# Fitting a helical minibinder to a DUF1573 protein

A surface that mixes oily side chains with charges poses an awkward problem: a binder must cover the nonpolar groups without stranding polar ones that would otherwise bond to water. This site, on a DUF1573 domain-containing protein from Flavobacteriia, combines leucine-rich helical surface, acidic side chains and exposed backbone in strands and loops. The starting binder was a helical protein of 94 residues.

Target sequence: MKKLIRTLLVGCLLVSFSCKKKDENAISNSEMQNEAKPYVESEVGKTKVEFDRLVHNFGKIEQGEVVETTFHIKNVGDNDLYILDAHGSCGCTVPQVEKDVVKPGDSTPINVKFDSNGKKGDLTKTINIRCNTENAIEQVKIKVSIKAK

Starting binder: DLQRTRRRFLRQFAEAQAVAEEIIRRIDRGESFRRELRRLIRILERMRRTLRRFLRELRRDPDYNSEEKIVMRIALKRYLFTAIILIKKLRALQ

The predicted pose of the binder on its target:
Amino acid sequence: MKKLIRTLLVGCLLVSFSCKKKDENAISNSEMQNEAKPYVESEVGKTKVEFDRLVHNFGKIEQGEVVETTFHIKNVGDNDLYILDAHGSCGCTVPQVEKDVVKPGDSTPINVKFDSNGKKGDLTKTINIRCNTENAIEQVKIKVSIKAK
Amino acid sequence: DLQRTRRRFLRQFAEAQAVAEEIIRRIDRGESFRRELRRLIRILERMRRTLRRFLRELRRDPDYNSEEKIVMRIALKRYLFTAIILIKKLRALQ
């Protein structure tokens, strides 16, 4: 018990015991990045996911339209699904995930908006979902045919 | 605002680290640490709420898909998941 509590606190909160005292006014975004790494990835089991579909085809749209669709990611494994991030392959593609943690058997929607302004032709855009599966990054895609105005 | 939420998170994280260090010192001395453990859990619960607010505020950022913002959200999510898991495990050990 006492050894377990010590190990949890060191691993989760106390990465280095010999650190120099830090000025709390000097903490930056990069320092936050560096401090966040170790516990979650070493302590969570991997799980498996299924999507309702891997590709959504918007078909033909006119340039300037904003279109959106919703994918569903289902946790089909035995461990909780932790979704660290979802992002599009370009600024024109913006995903939004409703839940951070998805229990075994549950699903969460991933809403994706695509802005066709300044784009033309046949495009395929990727949505990357960083999570605790074997692949670490799961992908879904949107396809669109954009008619120039 | 985003800067206020950032400062609140950093303060809560530093407070959590300080209490965790005190718990370790008490373990090493053979002293009771039940009160300090309850305090740490409360700090982590507050930190979890602050982190969720921080992530909501970043959701509105026009540079959402920039590399800087992706990296920042991943870092905040790691803190959030650490808090969630640690709260659960520490409650089970009370």

All structures and all effects on binding described here were computed with a model, and none was measured. Each trial mutated the running best, initially the starting binder, and was compared with it.

## Trial 1: Ile23 to Val

Changing Ile23 to Val in the binder's first helix left the ranking about the same. Both side chains touched target Leu9, so the smaller branched residue apparently covered this nonpolar spot adequately. The starting design remained the running best.

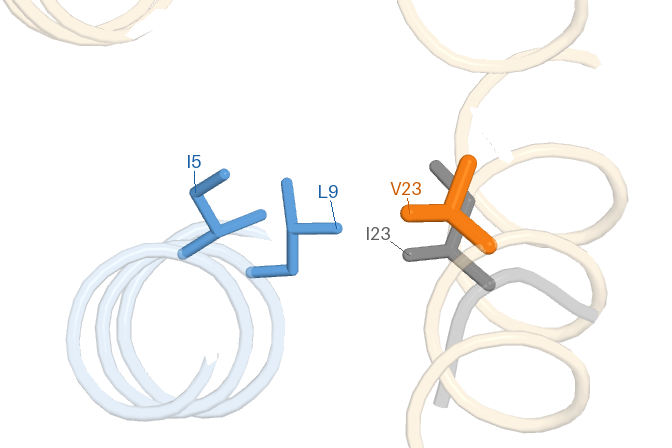
Ile23 to Val near target Ile5 and Leu9, with the old side chain gray, the new one orange and target residues blue, as in all the close-ups. The close-ups each come from a single predicted structure, whose polar contacts are dashed; a bond that most other predictions lack is treated as absent in the text.

## Trial 2: Phe81 to Trp

Phe81 to Trp, in the binder's third helix, decreased predicted affinity. Phenylalanine had nestled among target Val40, Tyr82, Ile83, Leu84, Asp100 and Val101. Tryptophan kept the stretch from Tyr82 to Leu84 but lost the rest, suggesting that its larger ring system fitted this mostly nonpolar pocket less well. Phe81 stayed.

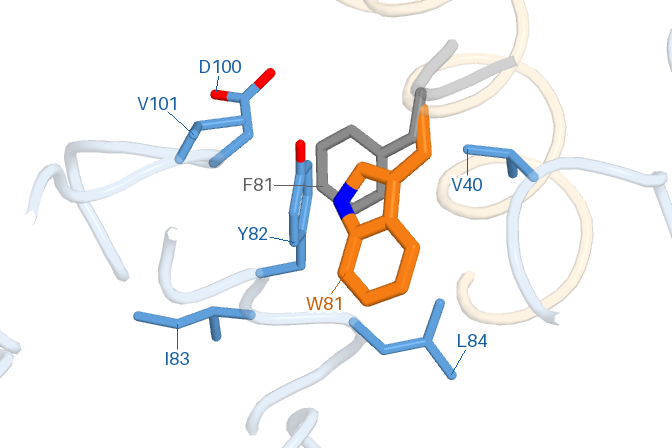
Phe81 to Trp among target Val40, Tyr82, Ile83, Leu84, Asp100 and Val101.

## Trial 3: Tyr79 to Met

Replacing Tyr79 with Met in the third helix made little difference to predicted affinity. Tyrosine had lain against target Met32, Glu35 and Ala36 and hydrogen-bonded to the Met32 backbone. Methionine touched target Phe17 instead. Either the new contact compensated or the old ones contributed little, and the mutation was not kept.

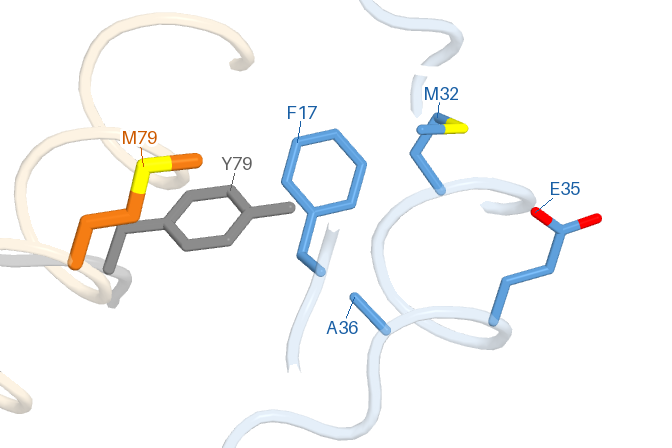
Tyr79 to Met with target Phe17, Met32, Glu35 and Ala36.

## Trial 4: Arg78 to Tyr

Arg78 to Tyr, also in the third helix, was predicted to stabilize the complex. Arginine had touched target Ala36 and formed a salt bridge with Glu41. Tyrosine retained Ala36, hydrogen-bonded to Glu41, and added contacts with target Lys37, Val40 and Leu84.

The likely advantage was a broad ring that covered nonpolar surface on both a helix and a strand while its hydroxyl still gave the carboxylate a partner. This design became the running best.

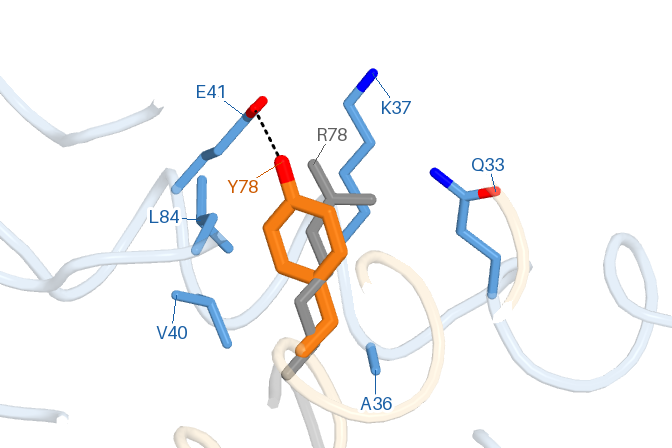
Arg78 to Tyr with target Ala36, Lys37, Val40, Glu41 and Leu84.

## Trial 5: Leu37 to Met

With Leu37 changed to Met in the binder's second helix, the design ranked about level with the running best. Leucine had no consistent target contact in this model, whereas the longer methionine reached target Ile5. That extra touch brought no evident benefit, so Leu37 remained.

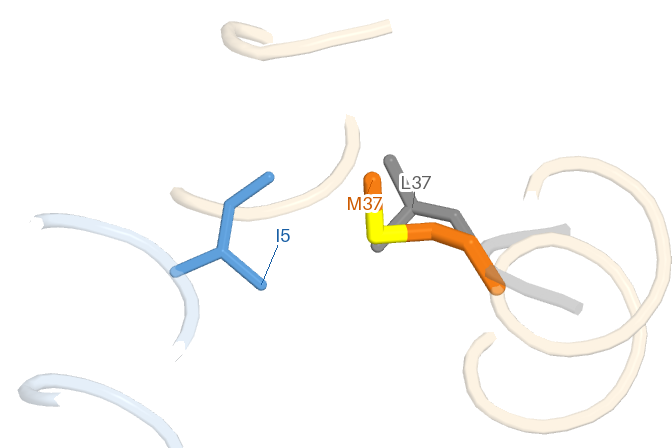
Leu37 to Met beside target Ile5.

## Trial 6: Ile23 to Val and Thr82 to Phe

Combining Ile23 to Val in the first helix with Thr82 to Phe in the third increased predicted affinity. Val23 preserved the contact with target Leu9. Thr82 had touched target Tyr39, and phenylalanine engaged both Tyr39 and Cys12, plausibly filling space between target helices that the small, polar threonine could not.

Val23 had been neutral in an earlier background, but Phe82 was never tested alone, so the gain belongs to the pair. Both mutations entered the running best.

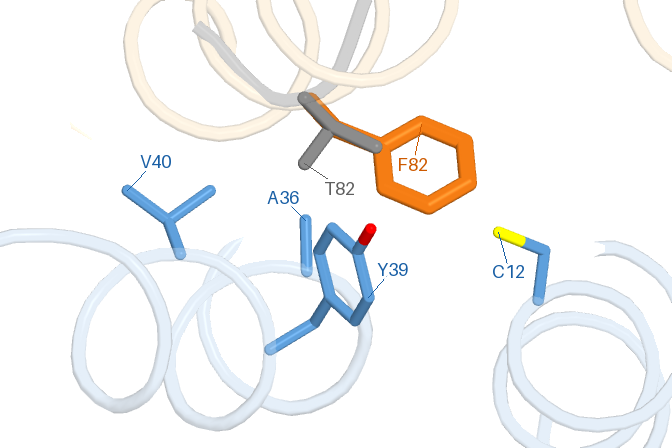
Thr82 to Phe with target Cys12, Ala36, Tyr39 and Val40.

## Trial 7: Ala20 to Val and Leu86 to Glu

Ala20 to Val in the first helix, together with Leu86 to Glu in the third, left predicted affinity essentially unchanged. Valine added target Leu9 to alanine's contact with Leu13. Glutamate kept leucine's contact with target Cys12, gave up Leu8, and touched and hydrogen-bonded to Tyr39. Gains and losses may have cancelled, but the pairing hid their separate effects. Neither was retained.

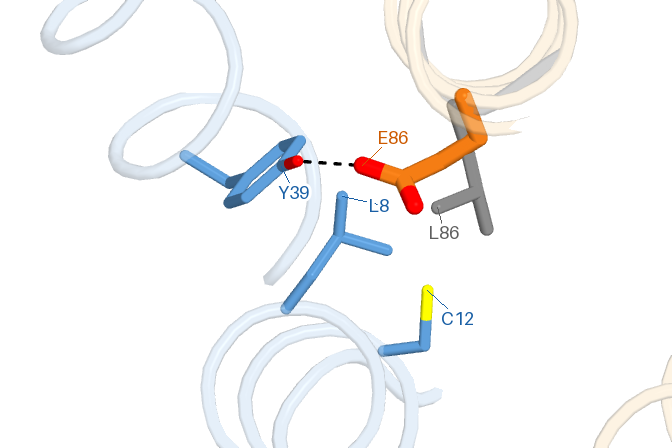
Leu86 to Glu with target Leu8, Cys12 and Tyr39.

## Trial 8: Leu10 to Met

The first-helix mutation Leu10 to Met ranked about the same as the running best. Leucine had touched target Ile27, while methionine met Phe17 and Cys19. Exchanging one nonpolar patch for another seemed an even trade, and Leu10 stayed.

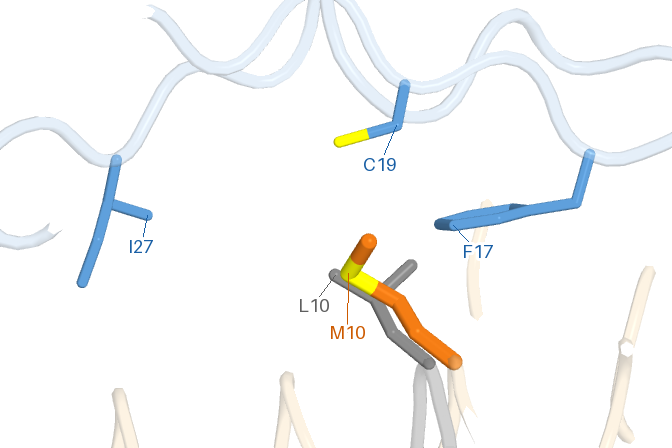
Leu10 to Met with target Phe17, Cys19 and Ile27.

## Trial 9: Glu68 to Thr

Glu68 to Thr, early in the third helix, was predicted to have little effect on the complex. A hydrogen bond between the binder's backbone here and target Asn29 disappeared, leaving threonine without a lasting target contact. That bond probably contributed little. The running best kept Glu68.

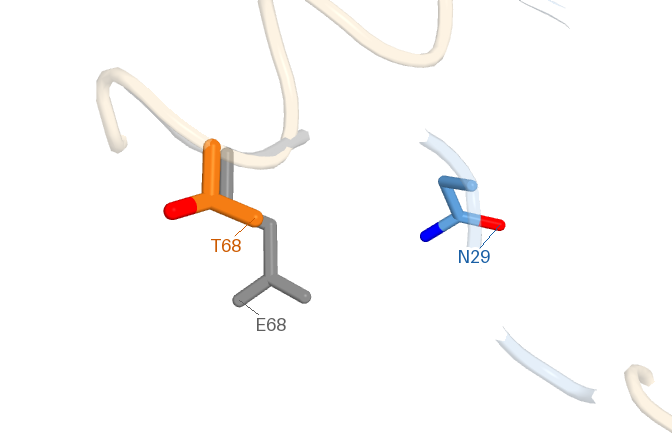
Glu68 to Thr near target Asn29.

## Trial 10: Phe13 to Tyr

Predicted affinity held roughly steady when Phe13 in the first helix became Tyr. The ring's contacts shifted from target Ser16 to Leu14 and Phe17, and the added hydroxyl made no hydrogen bond to the target. Either aromatic residue seemed acceptable, and Phe13 was retained.

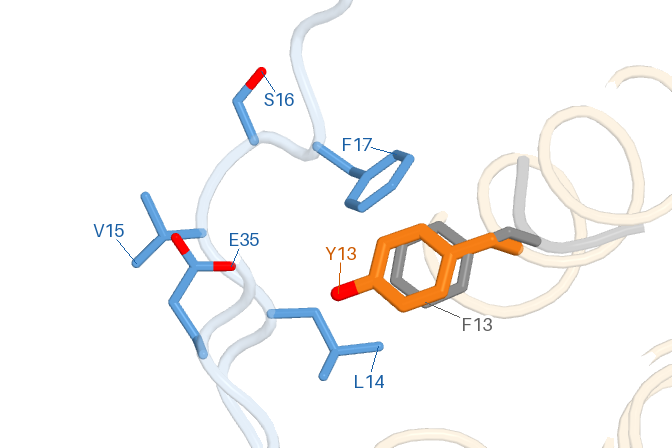
Phe13 to Tyr with target Leu14, Val15, Ser16 and Phe17.

## Trial 11: Leu80 to Ile

Swapping Leu80 for Ile in the third helix did not appreciably move the ranking. Leucine had rested against target Asp100, which isoleucine only grazed. A hydrocarbon offers a carboxylate no polar partner, so loosening this contact may have cost little. The mutation was set aside.

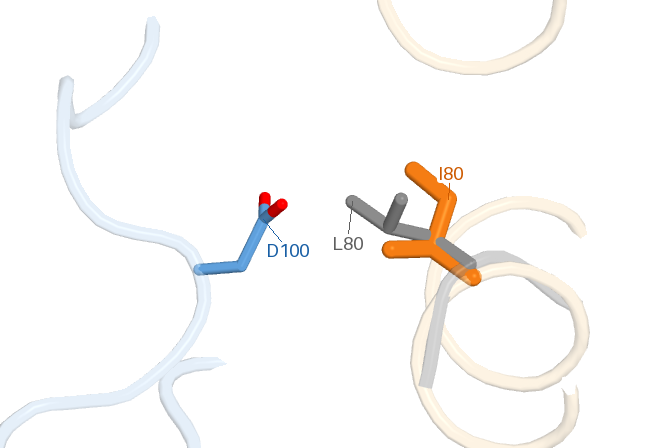
Leu80 to Ile beside target Asp100.

## Trial 12: Leu86 to Gln

Leu86 to Gln in the third helix gave about the same predicted affinity. Glutamine preserved leucine's contacts with target Leu8 and Cys12 and added a hydrogen bond to Tyr39. As with glutamate earlier, the new bond came without an overall gain, perhaps because it only repaid the cost of removing a polar group from water. Leu86 remained.

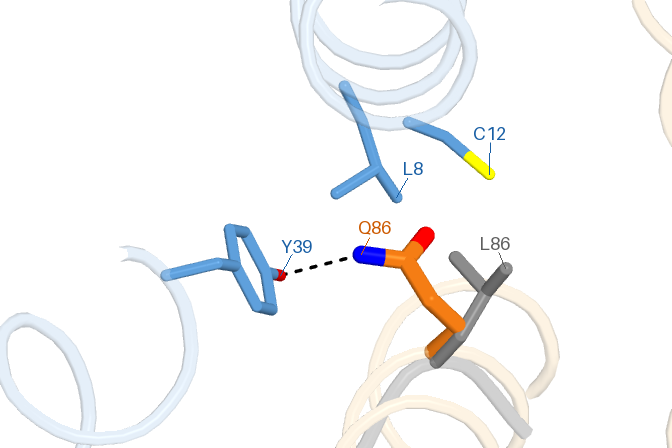
Leu86 to Gln with target Leu8, Cys12 and Tyr39.

## Trial 13: Lys77 to Arg

Changing Lys77 to Arg in the third helix made the design rank higher. Both residues touched target Leu84 and formed a salt bridge with Asp100, but the hydrogen bond to the target backbone moved from Ile83 to Leu84. Nearby, binder Arg73 gained contact with target Asp85.

Arginine's flat, multi-donor guanidinium group may have linked the backbone and carboxylate with better geometry, although the similar contacts leave the reason uncertain. Arg77 joined the running best.

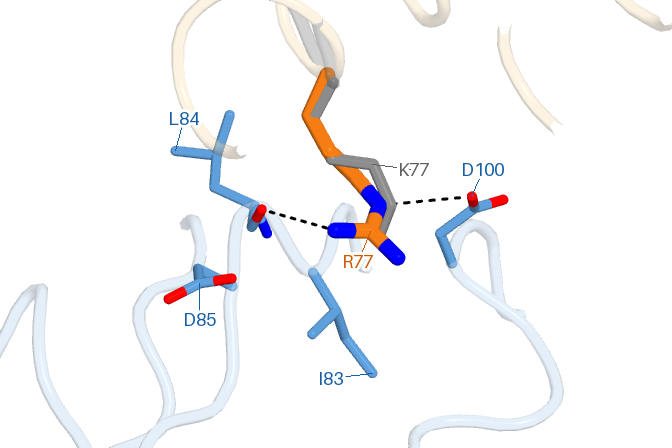
Lys77 to Arg with target Ile83, Leu84, Asp85 and Asp100.

## Trial 14: Phe33 to Leu and Ile74 to Gln

Phe33 to Leu in a binder loop and Ile74 to Gln in the third helix were together predicted to destabilize the complex. Phenylalanine had covered target Lys2 and Ile5, which leucine scarcely reached. Glutamine kept isoleucine's contact with target Asp85 but lost Arg130. Both mutations thinned the packing, so either or both could have been responsible. Neither was carried forward.

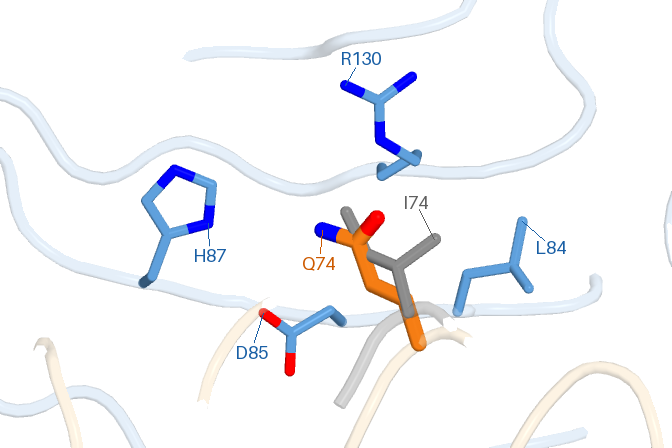
Ile74 to Gln with target Leu84, Asp85, His87 and Arg130.

## Trial 15: Arg77 to Gln

Predicted affinity decreased when Arg77 in the third helix became Gln. Glutamine still touched target Leu84, but the bond to that residue's backbone vanished and the Asp100 salt bridge became an ordinary hydrogen bond. Lysine and arginine had each supplied both a positive charge and a backbone bond, suggesting that the shorter, neutral amide could not do the whole job. Arg77 stayed.

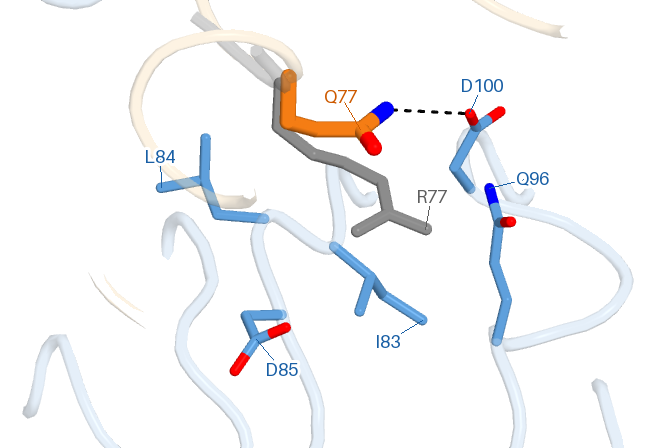
Arg77 to Gln with target Ile83, Leu84, Asp85 and Asp100.

## Trial 16: Leu93 to Ile

Leu93 to Ile, at the end of the third helix, ranked about level with the running best. Isoleucine held on to target Ile5 but lost leucine's contact with Leu4. This end of the interface appeared tolerant of a change in branching, and Leu93 was kept.

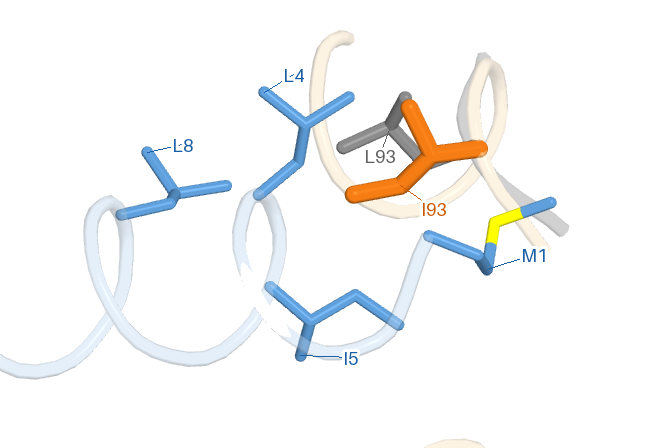
Leu93 to Ile with target Met1, Leu4, Ile5 and Leu8.

## Trial 17: Tyr78 to Leu

Replacing Tyr78 with Leu in the third helix sharply decreased predicted affinity. Leucine still touched target Lys37, Val40 and Leu84 and picked up Gln33, but lost Ala36 and the hydrogen bond to Glu41.

Arginine had paired with Glu41 but covered less surface, whereas leucine provided nonpolar contact without a polar partner. Tyrosine probably ranked best because it offered both, though the roles of ring and hydroxyl were not separated. Tyr78 was retained.

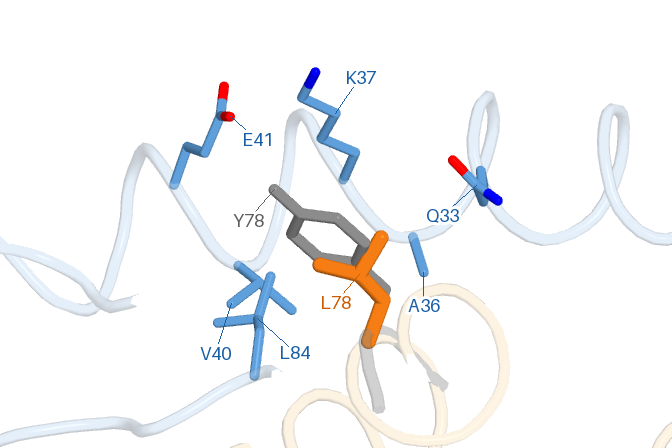
Tyr78 to Leu with target Gln33, Ala36, Lys37, Val40, Glu41 and Leu84.

## What this target wants from a binder

The best design overall came from trial 13 and carried Ile23 to Val, Lys77 to Arg, Arg78 to Tyr and Thr82 to Phe. It ranked far higher than the start, with a confidently predicted interface.

Final binder: DLQRTRRRFLRQFAEAQAVAEEVIRRIDRGESFRRELRRLIRILERMRRTLRRFLRELRRDPDYNSEEKIVMRIALRYYLFFAIILIKKLRALQ

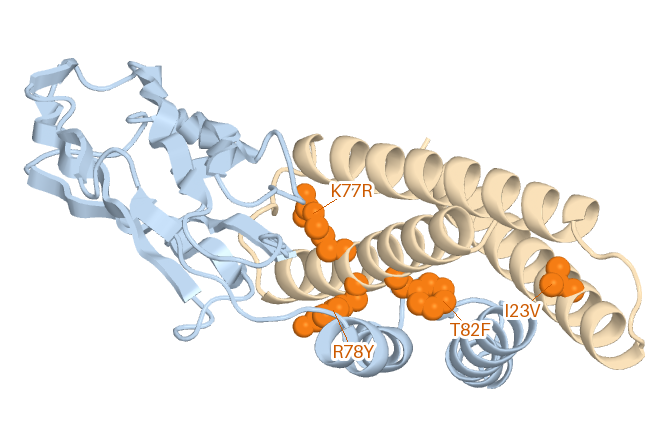
The final complex, with the target pale blue, the binder pale orange and side chains that differ from the start as orange spheres.

The predictions favor an interface centered on the binder's third helix. They prefer arginine at 77 to link target Asp100 with the Leu84 backbone, tyrosine at 78 to cover Ala36 and Val40 while bonding to Glu41, and phenylalanine at 81 for the pocket around target Tyr82, Ile83 and Leu84. Binder Phe82, facing target Cys12 and Tyr39, was favored in combination with Val23.

Around this center, the models support nonpolar coverage of target Ile5 and Leu9. Binder Phe33 and Ile74 look worth preserving, though they were only tested together, while positions 10, 13, 23, 37, 68, 79, 80, 86 and 93 tolerated the substitutions tried.

The predictions argue against enlarging binder Phe81 to tryptophan, neutralizing Arg77 with glutamine and, above all, reducing Tyr78 to leucine. An extra contact or hydrogen bond was often not enough. At the most sensitive positions, they favor side chains that fit the nonpolar surface closely and satisfy the polar groups beside it.